# A helical minibinder against ribosomal protein bS20

A histidine sits midway along a helical surface of bS20, a protein of the bacterial small ribosomal subunit, amid arginines, lysines and scattered nonpolar side chains. This surface was the site for a 64-residue minibinder of two helices.

Target sequence: MATHSSASKAHKQSLVRRARNRHYRSMTRKAIKRFNAALEAADKEAVTTTYKNAERILRRVAGKGVLKPQAANRTISRLSRKLNQALASK

Starting binder: SEVQEEYEEKFDLFDEMEDLIEEIRERGGGKLADILERALDKLADKVFAEYAEELEEEAEEEEQ

Structure prediction before any mutation:
């Protein structure tokens, strides 16, 4: 019969956390996607603009507690290296 | 559940609003985009808290 009512309550409480994390992680993924698209287009101005926006969003999402600060910093550093490589090309 | 489905639609709309805010920023409306982004953050925090309350009410009804 009702074999999971307490487990169902705990599961429902975790749904809110997952939804919040999904929302902010989606923003992060989209910002990185825009940066990568600018890299593929070899548009140095767009690469710089999308990098600054990705950094802004990563710091925002980390401030929400969705990403650990160290994870956000590692990602920002990786994007910064790609930016520097793109700007040094040609 | 009905509560989960209702709120997930709201969160899909939030994702679409974030996309629109970034399009505004790309078109040179950075000041407007910053204002909208801050407002959306505040709204999202309220809606996430509301979701938690509605899910707790749903769970209590299931136990009765």
């Amino acid at each position: 019969m009702a074999t999971h009512s307490s487990a169902s309550k705990a599961h429902k409480q975790s749904l809110v956390r997952r939804a919040r994390n999904r929302h902010y992680r989606s923003m992060t993924r989209k910002a990185i996607k825009r940066f990568n698209a600018a890299l593929e287009a070899a548009d140095k101005e767009a690469v710089t603009t999308t990098y600054k926006n990705a950094e802004r969003i990563l710091r925002r999402v980390a401030g929400k507690g969705v990403l650990k600060p160290q994870a956000a910093n590692r990602t920002i550093s990786r994007l910064s290296r790609k930016l520097n490589q793109a700007l040094a090309s040609k | 559940s009905e509560v989960q489905e209702e709120y997930e639609e709201k969160f899909d709309l939030f994702d679409e609003m974030e996309d629109l805010i970034e399009e505004i920023r790309e078109r040179g409306g950075g000041k407007l985009a910053d204002i909208l982004e801050r407002a959306l953050d505040k709204l999202a925090d309220k809606v996430f808290a509301e979701y938690a309350e509605e899910l707790e009410e749903e769970a209590e009804e299931e136990e009765q």

All structures and binding effects described here were computed, and none is an experimental finding. Each design was built from the best so far, called the reference, and compared with it.

## 1. Methionine in place of Glu22

The variant with methionine in place of the binder's Glu22 showed a predicted gain in affinity. On the first helix, glutamate had touched the target's Arg34, hydrogen-bonded to Asn53 and paired with Arg56. Methionine instead lay against Met27, Lys30, Ala31, Arg34 and Ile57. Burying a flexible nonpolar chain there probably outweighed the lost polar bonds. This design became the reference.

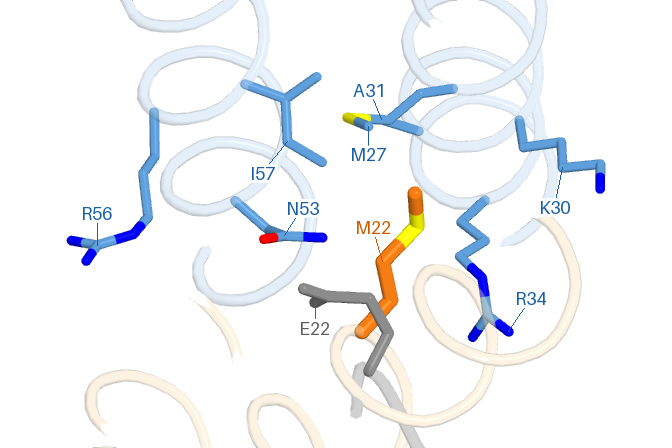
Methionine in place of Glu22 near target Met27, Ala31 and Ile57, with the old side chain gray, the new one orange and target residues blue. These views use one predicted model apiece and draw its polar contacts as dashes; the description keeps to bonds found in a majority of the models.

## 2. Tryptophan in place of Asp34

With tryptophan in place of the binder's Asp34, predicted affinity was sharply lowered. The aspartate, on the second helix, had formed a salt bridge with the target's Arg56. The indole only grazed that arginine, apparently offering little in exchange for the charge.

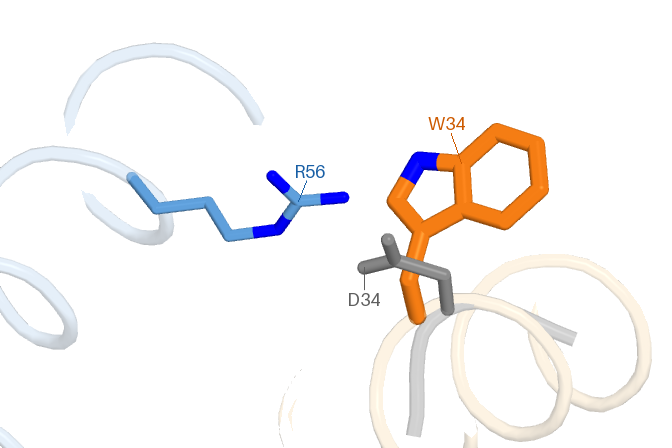
Tryptophan in place of Asp34, beside target Arg56.

## 3. Tryptophan in place of Phe48, histidine in place of Tyr51

Computationally, the binder carrying tryptophan at 48 and histidine at 51 bound far less favorably than the reference. Phe48 had rested on the target's Arg20 and His23; tryptophan lay against Val16, Arg17 and Arg20, leaving His23. Histidine kept the tyrosine's contact with Val16. The larger ring at 48 may have fitted poorly, but either second-helix substitution could have been responsible.

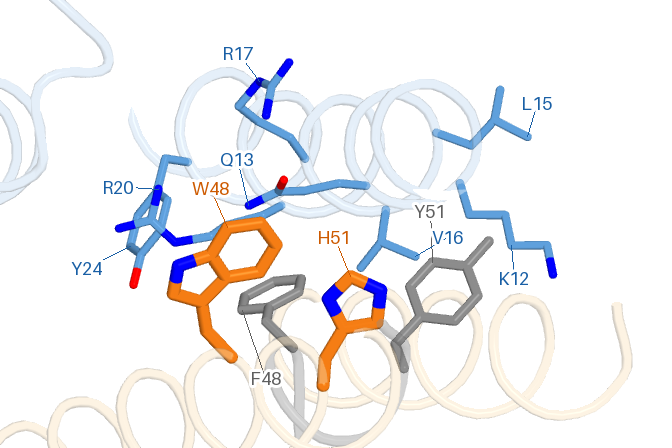
Tryptophan in place of Phe48 and histidine in place of Tyr51, near target Val16, Arg17 and Arg20.

## 4. Leucine in place of Ala52

The predicted affinity of the variant with leucine in place of Ala52 came out far behind. Alanine had scarcely reached the target's Val16, whereas leucine met Lys12, Gln13 and Val16. The added contact does not explain the loss, though a branched side chain may have crowded the helices.

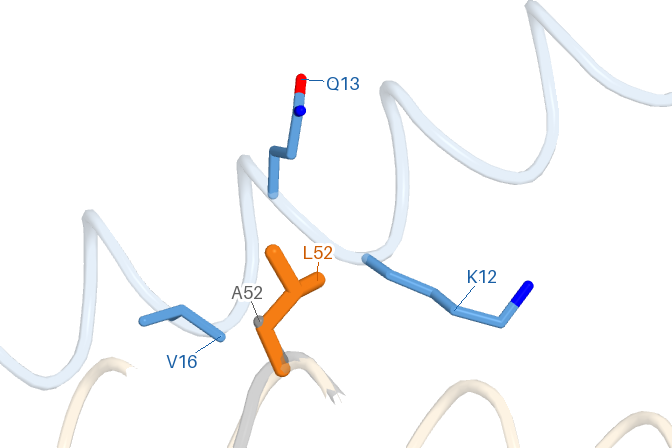
Leucine in place of Ala52, with target Lys12, Gln13 and Val16.

## 5. Glutamate in place of Asp15 and Leu32

Glutamate in place of both Asp15 and Leu32 was predicted to be strongly detrimental. Position 15 traded a hydrogen bond to the target's His23 for one to Ser26 and a salt bridge with Lys30, while the binder's Met22 lost touch with Met27. Position 32 had no lasting target contact in either form. A charge there might have disturbed the binder's own fold, but the two effects were not separated.

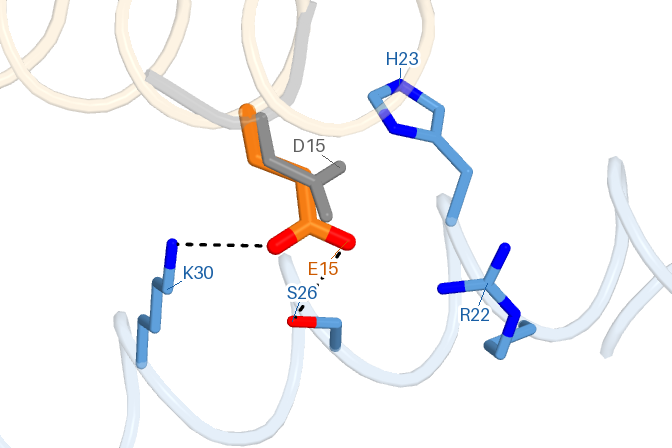
Glutamate in place of Asp15, near target His23, Ser26 and Lys30.

## 6. Leucine in place of Asp15, histidine in place of Glu18

The variant with leucine at 15 and histidine at 18 showed a large predicted loss in affinity, and it could not be placed reliably on the target. Asp15 had hydrogen-bonded to the target's His23, and Glu18 had touched Met27 and paired with Arg60. Removing both carboxylates from this polar stretch plausibly left those partners poorly matched.

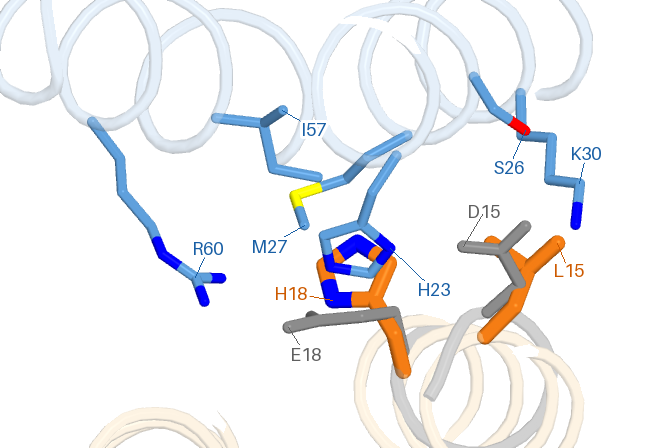
Leucine in place of Asp15 and histidine in place of Glu18, laid onto the reference pose near target His23, Met27 and Arg60.

## 7. Glutamine in place of Asp45, alanine in place of Leu55

With glutamine at 45 and alanine at 55, expected affinity fell steeply, and the binding pose was uncertain. Asp45 had paired with the target's Lys64, and Leu55 had covered Lys12 and Leu15. The second helix thus gave up a charge and some nonpolar surface together, and either loss may have mattered.

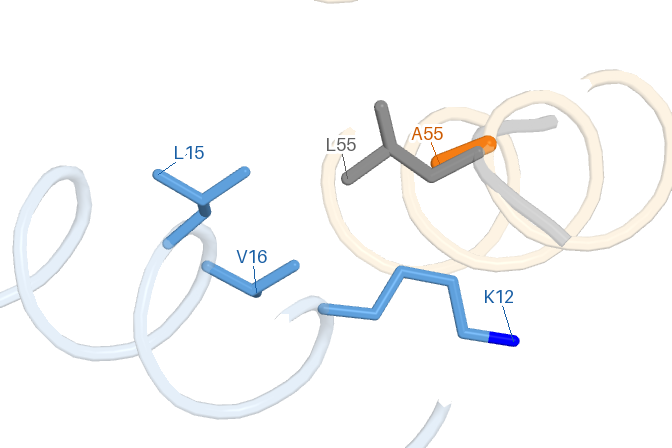
Alanine in place of Leu55, laid onto the reference pose near target Lys12, Leu15 and Val16.

## 8. Glutamate in place of Ala52

In the model, the binder carrying glutamate in place of Ala52 bound comparably to the reference, which was retained. Alanine had brushed the target's Val16, and glutamate only brushed Gln13 and Val16. Unlike leucine, it could perhaps turn toward solvent, so length alone seemed no obstacle here.

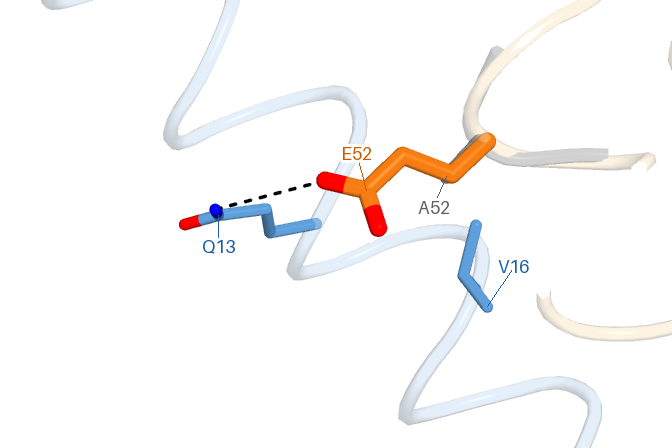
Glutamate in place of Ala52, beside target Gln13 and Val16.

## 9. Isoleucine in place of Arg25, glutamine in place of Leu55

The predicted affinity of the variant with isoleucine at 25 and glutamine at 55 fell far short of the reference, and no dependable pose emerged. Arg25 had lain along the target's Asn53 and Arg56, and Leu55 against Lys12 and Leu15. Shortening the first and making the second polar could each have weakened packing.

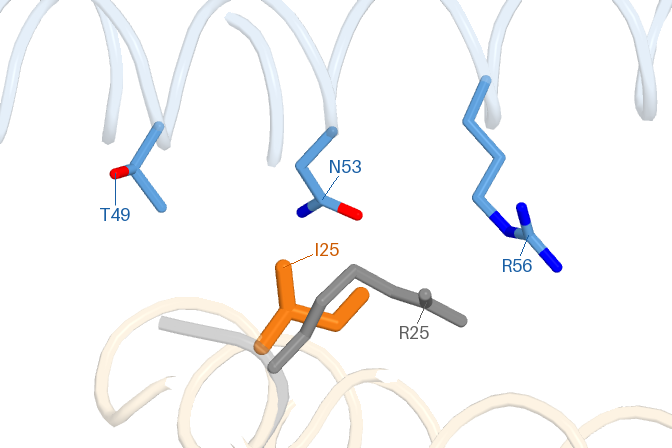
Isoleucine in place of Arg25, laid onto the reference pose near target Thr49, Asn53 and Arg56.

## 10. Tyrosine in place of Asp34

Tyrosine in place of the binder's Asp34 was computed to be highly detrimental. Like tryptophan, it replaced the salt bridge to the target's Arg56 with a glancing contact. Both results suggested that charge served this position better than aromatic surface.

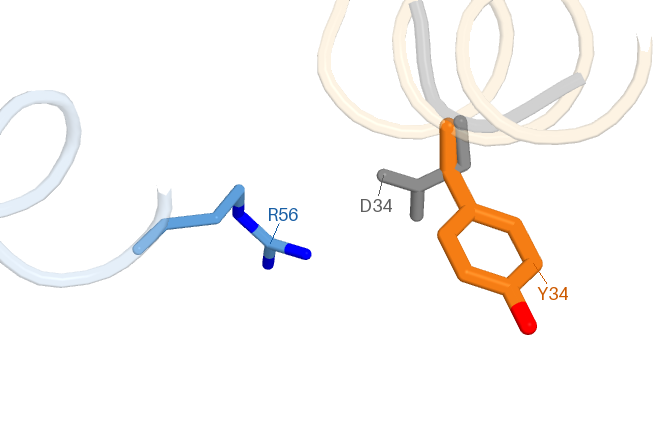
Tyrosine in place of Asp34, beside target Arg56.

## 11. Isoleucine in place of Phe48

The variant with isoleucine in place of Phe48 suffered a large predicted loss in affinity and had no well-defined pose. The phenyl ring had packed against the target's Arg20 and His23, both of which have flat groups suited to an aromatic partner. A shorter, β-branched side chain probably could not reproduce that fit.

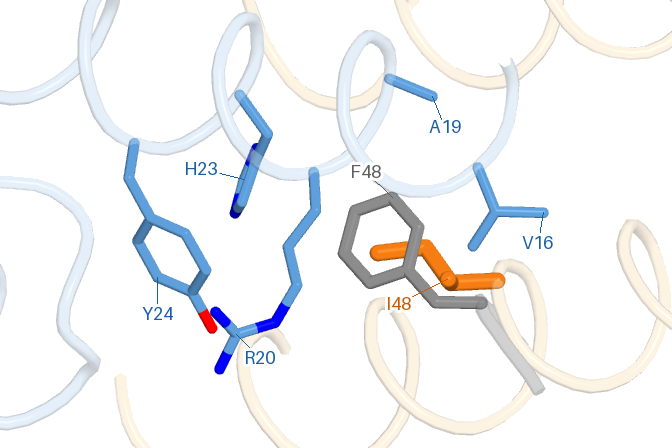
Isoleucine in place of Phe48, laid onto the reference pose near target Ala19, Arg20 and His23.

## 12. Phenylalanine in place of Leu55

With phenylalanine in place of Leu55, predicted affinity was greatly lowered, and the binder's placement became doubtful. Leucine had fitted against the target's Lys12 and Leu15. Since phenylalanine is also nonpolar, shape appeared to matter here as well as hydrophobicity.

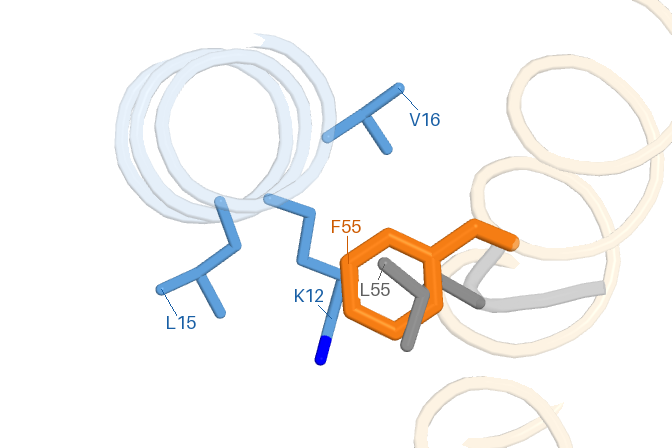
Phenylalanine in place of Leu55, laid onto the reference pose near target Lys12, Leu15 and Val16.

## 13. Tyrosine in place of Glu26

Computationally, the binder carrying tyrosine in place of Glu26 bound less favorably than the reference. Both side chains touched the target's Arg34, Thr49 and Thr50. Tyrosine added packing and a hydrogen bond with Asn53 but gave up the salt bridge to Arg34, which was apparently worth more.

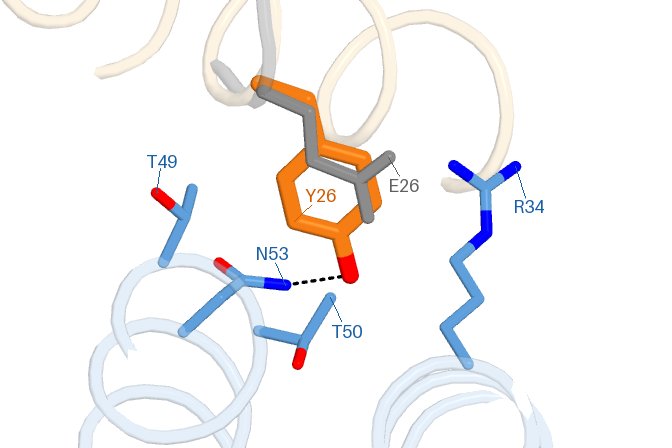
Tyrosine in place of Glu26, among target Arg34, Thr49, Thr50 and Asn53.

## 14. Phenylalanine in place of Met22

The modelled affinity of the variant with phenylalanine in place of Met22 came out far behind. The ring touched only the target's Arg34 and Asn53, abandoning Met27, Lys30, Ala31 and Ile57. Like the original glutamate, it missed the nonpolar patch, which probably required methionine's slender, pliable chain.

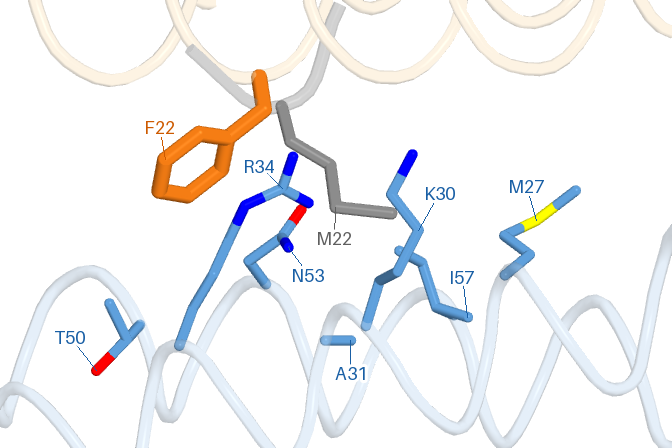
Phenylalanine in place of Met22, with target Met27, Ala31, Arg34, Asn53 and Ile57.

## 15. Glutamine in place of Arg25

Glutamine in place of Arg25 was predicted to be very detrimental. It kept contact with the target's Asn53 and removed a like charge from beside Arg56, but it no longer packed against that arginine. Other contacts shifted, and the binder's Glu18 lost its salt bridge with Arg60. These changes may have cost more than the relief of repulsion returned.

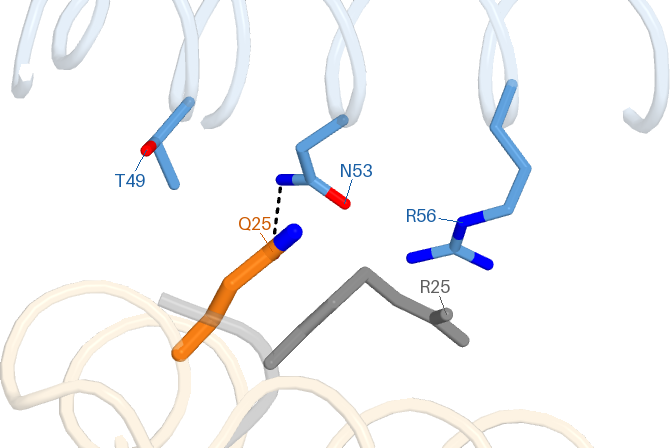
Glutamine in place of Arg25, near target Asn53 and Arg56.

## 16. Glutamine in place of Glu18 and Glu63

The variant with glutamine in place of both Glu18 and Glu63 showed a predicted gain in affinity. Gln18 gave up the salt bridge to the target's Arg60 but kept Met27 and hydrogen-bonded to Ser26, Lys30 and both the backbone and side chain of His23. An amide can donate as well as accept hydrogen bonds, which suits such surroundings. The binder's Phe14 also settled against His23, and Asp15 moved to Ser26 and Lys30. Gln63 lost a hydrogen bond to the target's His4 and barely reached it. The new network is the likelier explanation, although neither substitution was tried alone. Both were kept.

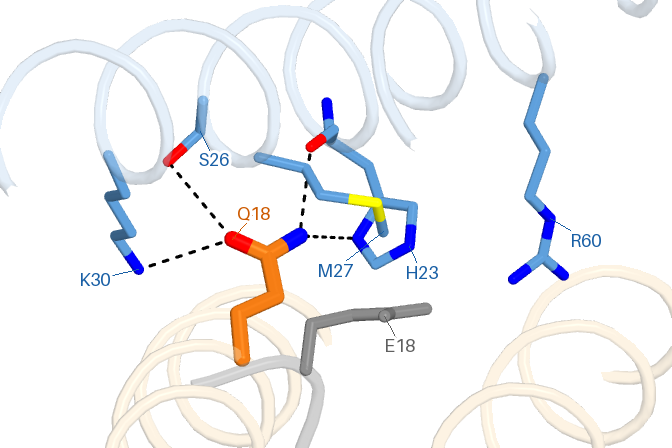
Glutamine in place of Glu18, among target His23, Ser26, Met27, Lys30 and Arg60.

## What the target asks of a binder

The last design, carrying Met22, Gln18 and Gln63, was the best overall. It was predicted to bind far better than the start, with a confidently modelled interface.

Final binder: SEVQEEYEEKFDLFDEMQDLIMEIRERGGGKLADILERALDKLADKVFAEYAEELEEEAEEEQQ

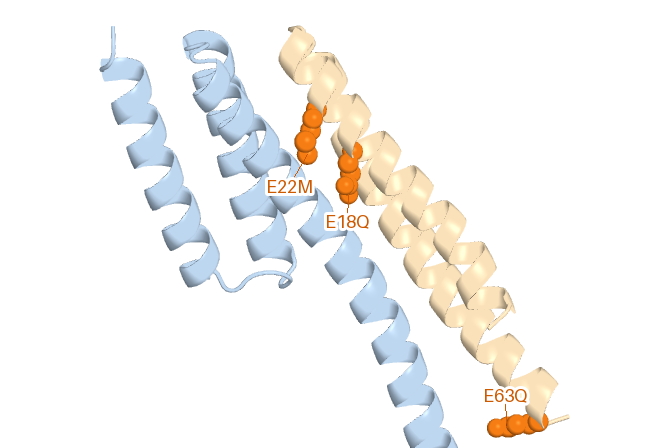
The final complex, with the target pale blue, the binder pale orange and side chains that differ from the start as orange spheres.

The predictions favor closely fitted nonpolar side chains on the binder: methionine at 22 against the target's Met27 and Ala31, phenylalanine at 48 against Ala19, Arg20 and His23, and leucine at 55 against Lys12 and Leu15. They also favor arginine at 25 beside Asn53 and, less certainly, an amide at 18 among His23, Ser26 and Lys30.

Acidic residues matched the target's basic surface. In the final model, the binder's Glu8 and Asp12 paired with Arg22, Asp15 and Asp19 with Lys30, Glu26 with Arg34, Glu37 with Arg56 and Arg60, and Asp41 with Arg60 and Lys64. Aspartate was also preferred at 34, although its salt bridge was not among the final model's contacts.

The predictions argue against aromatic rings at binder positions 22, 26, 34 and 55, isoleucine at 48, leucine at 52 and glutamine at 25. Added bulk or extra contact was no guarantee of better predicted binding.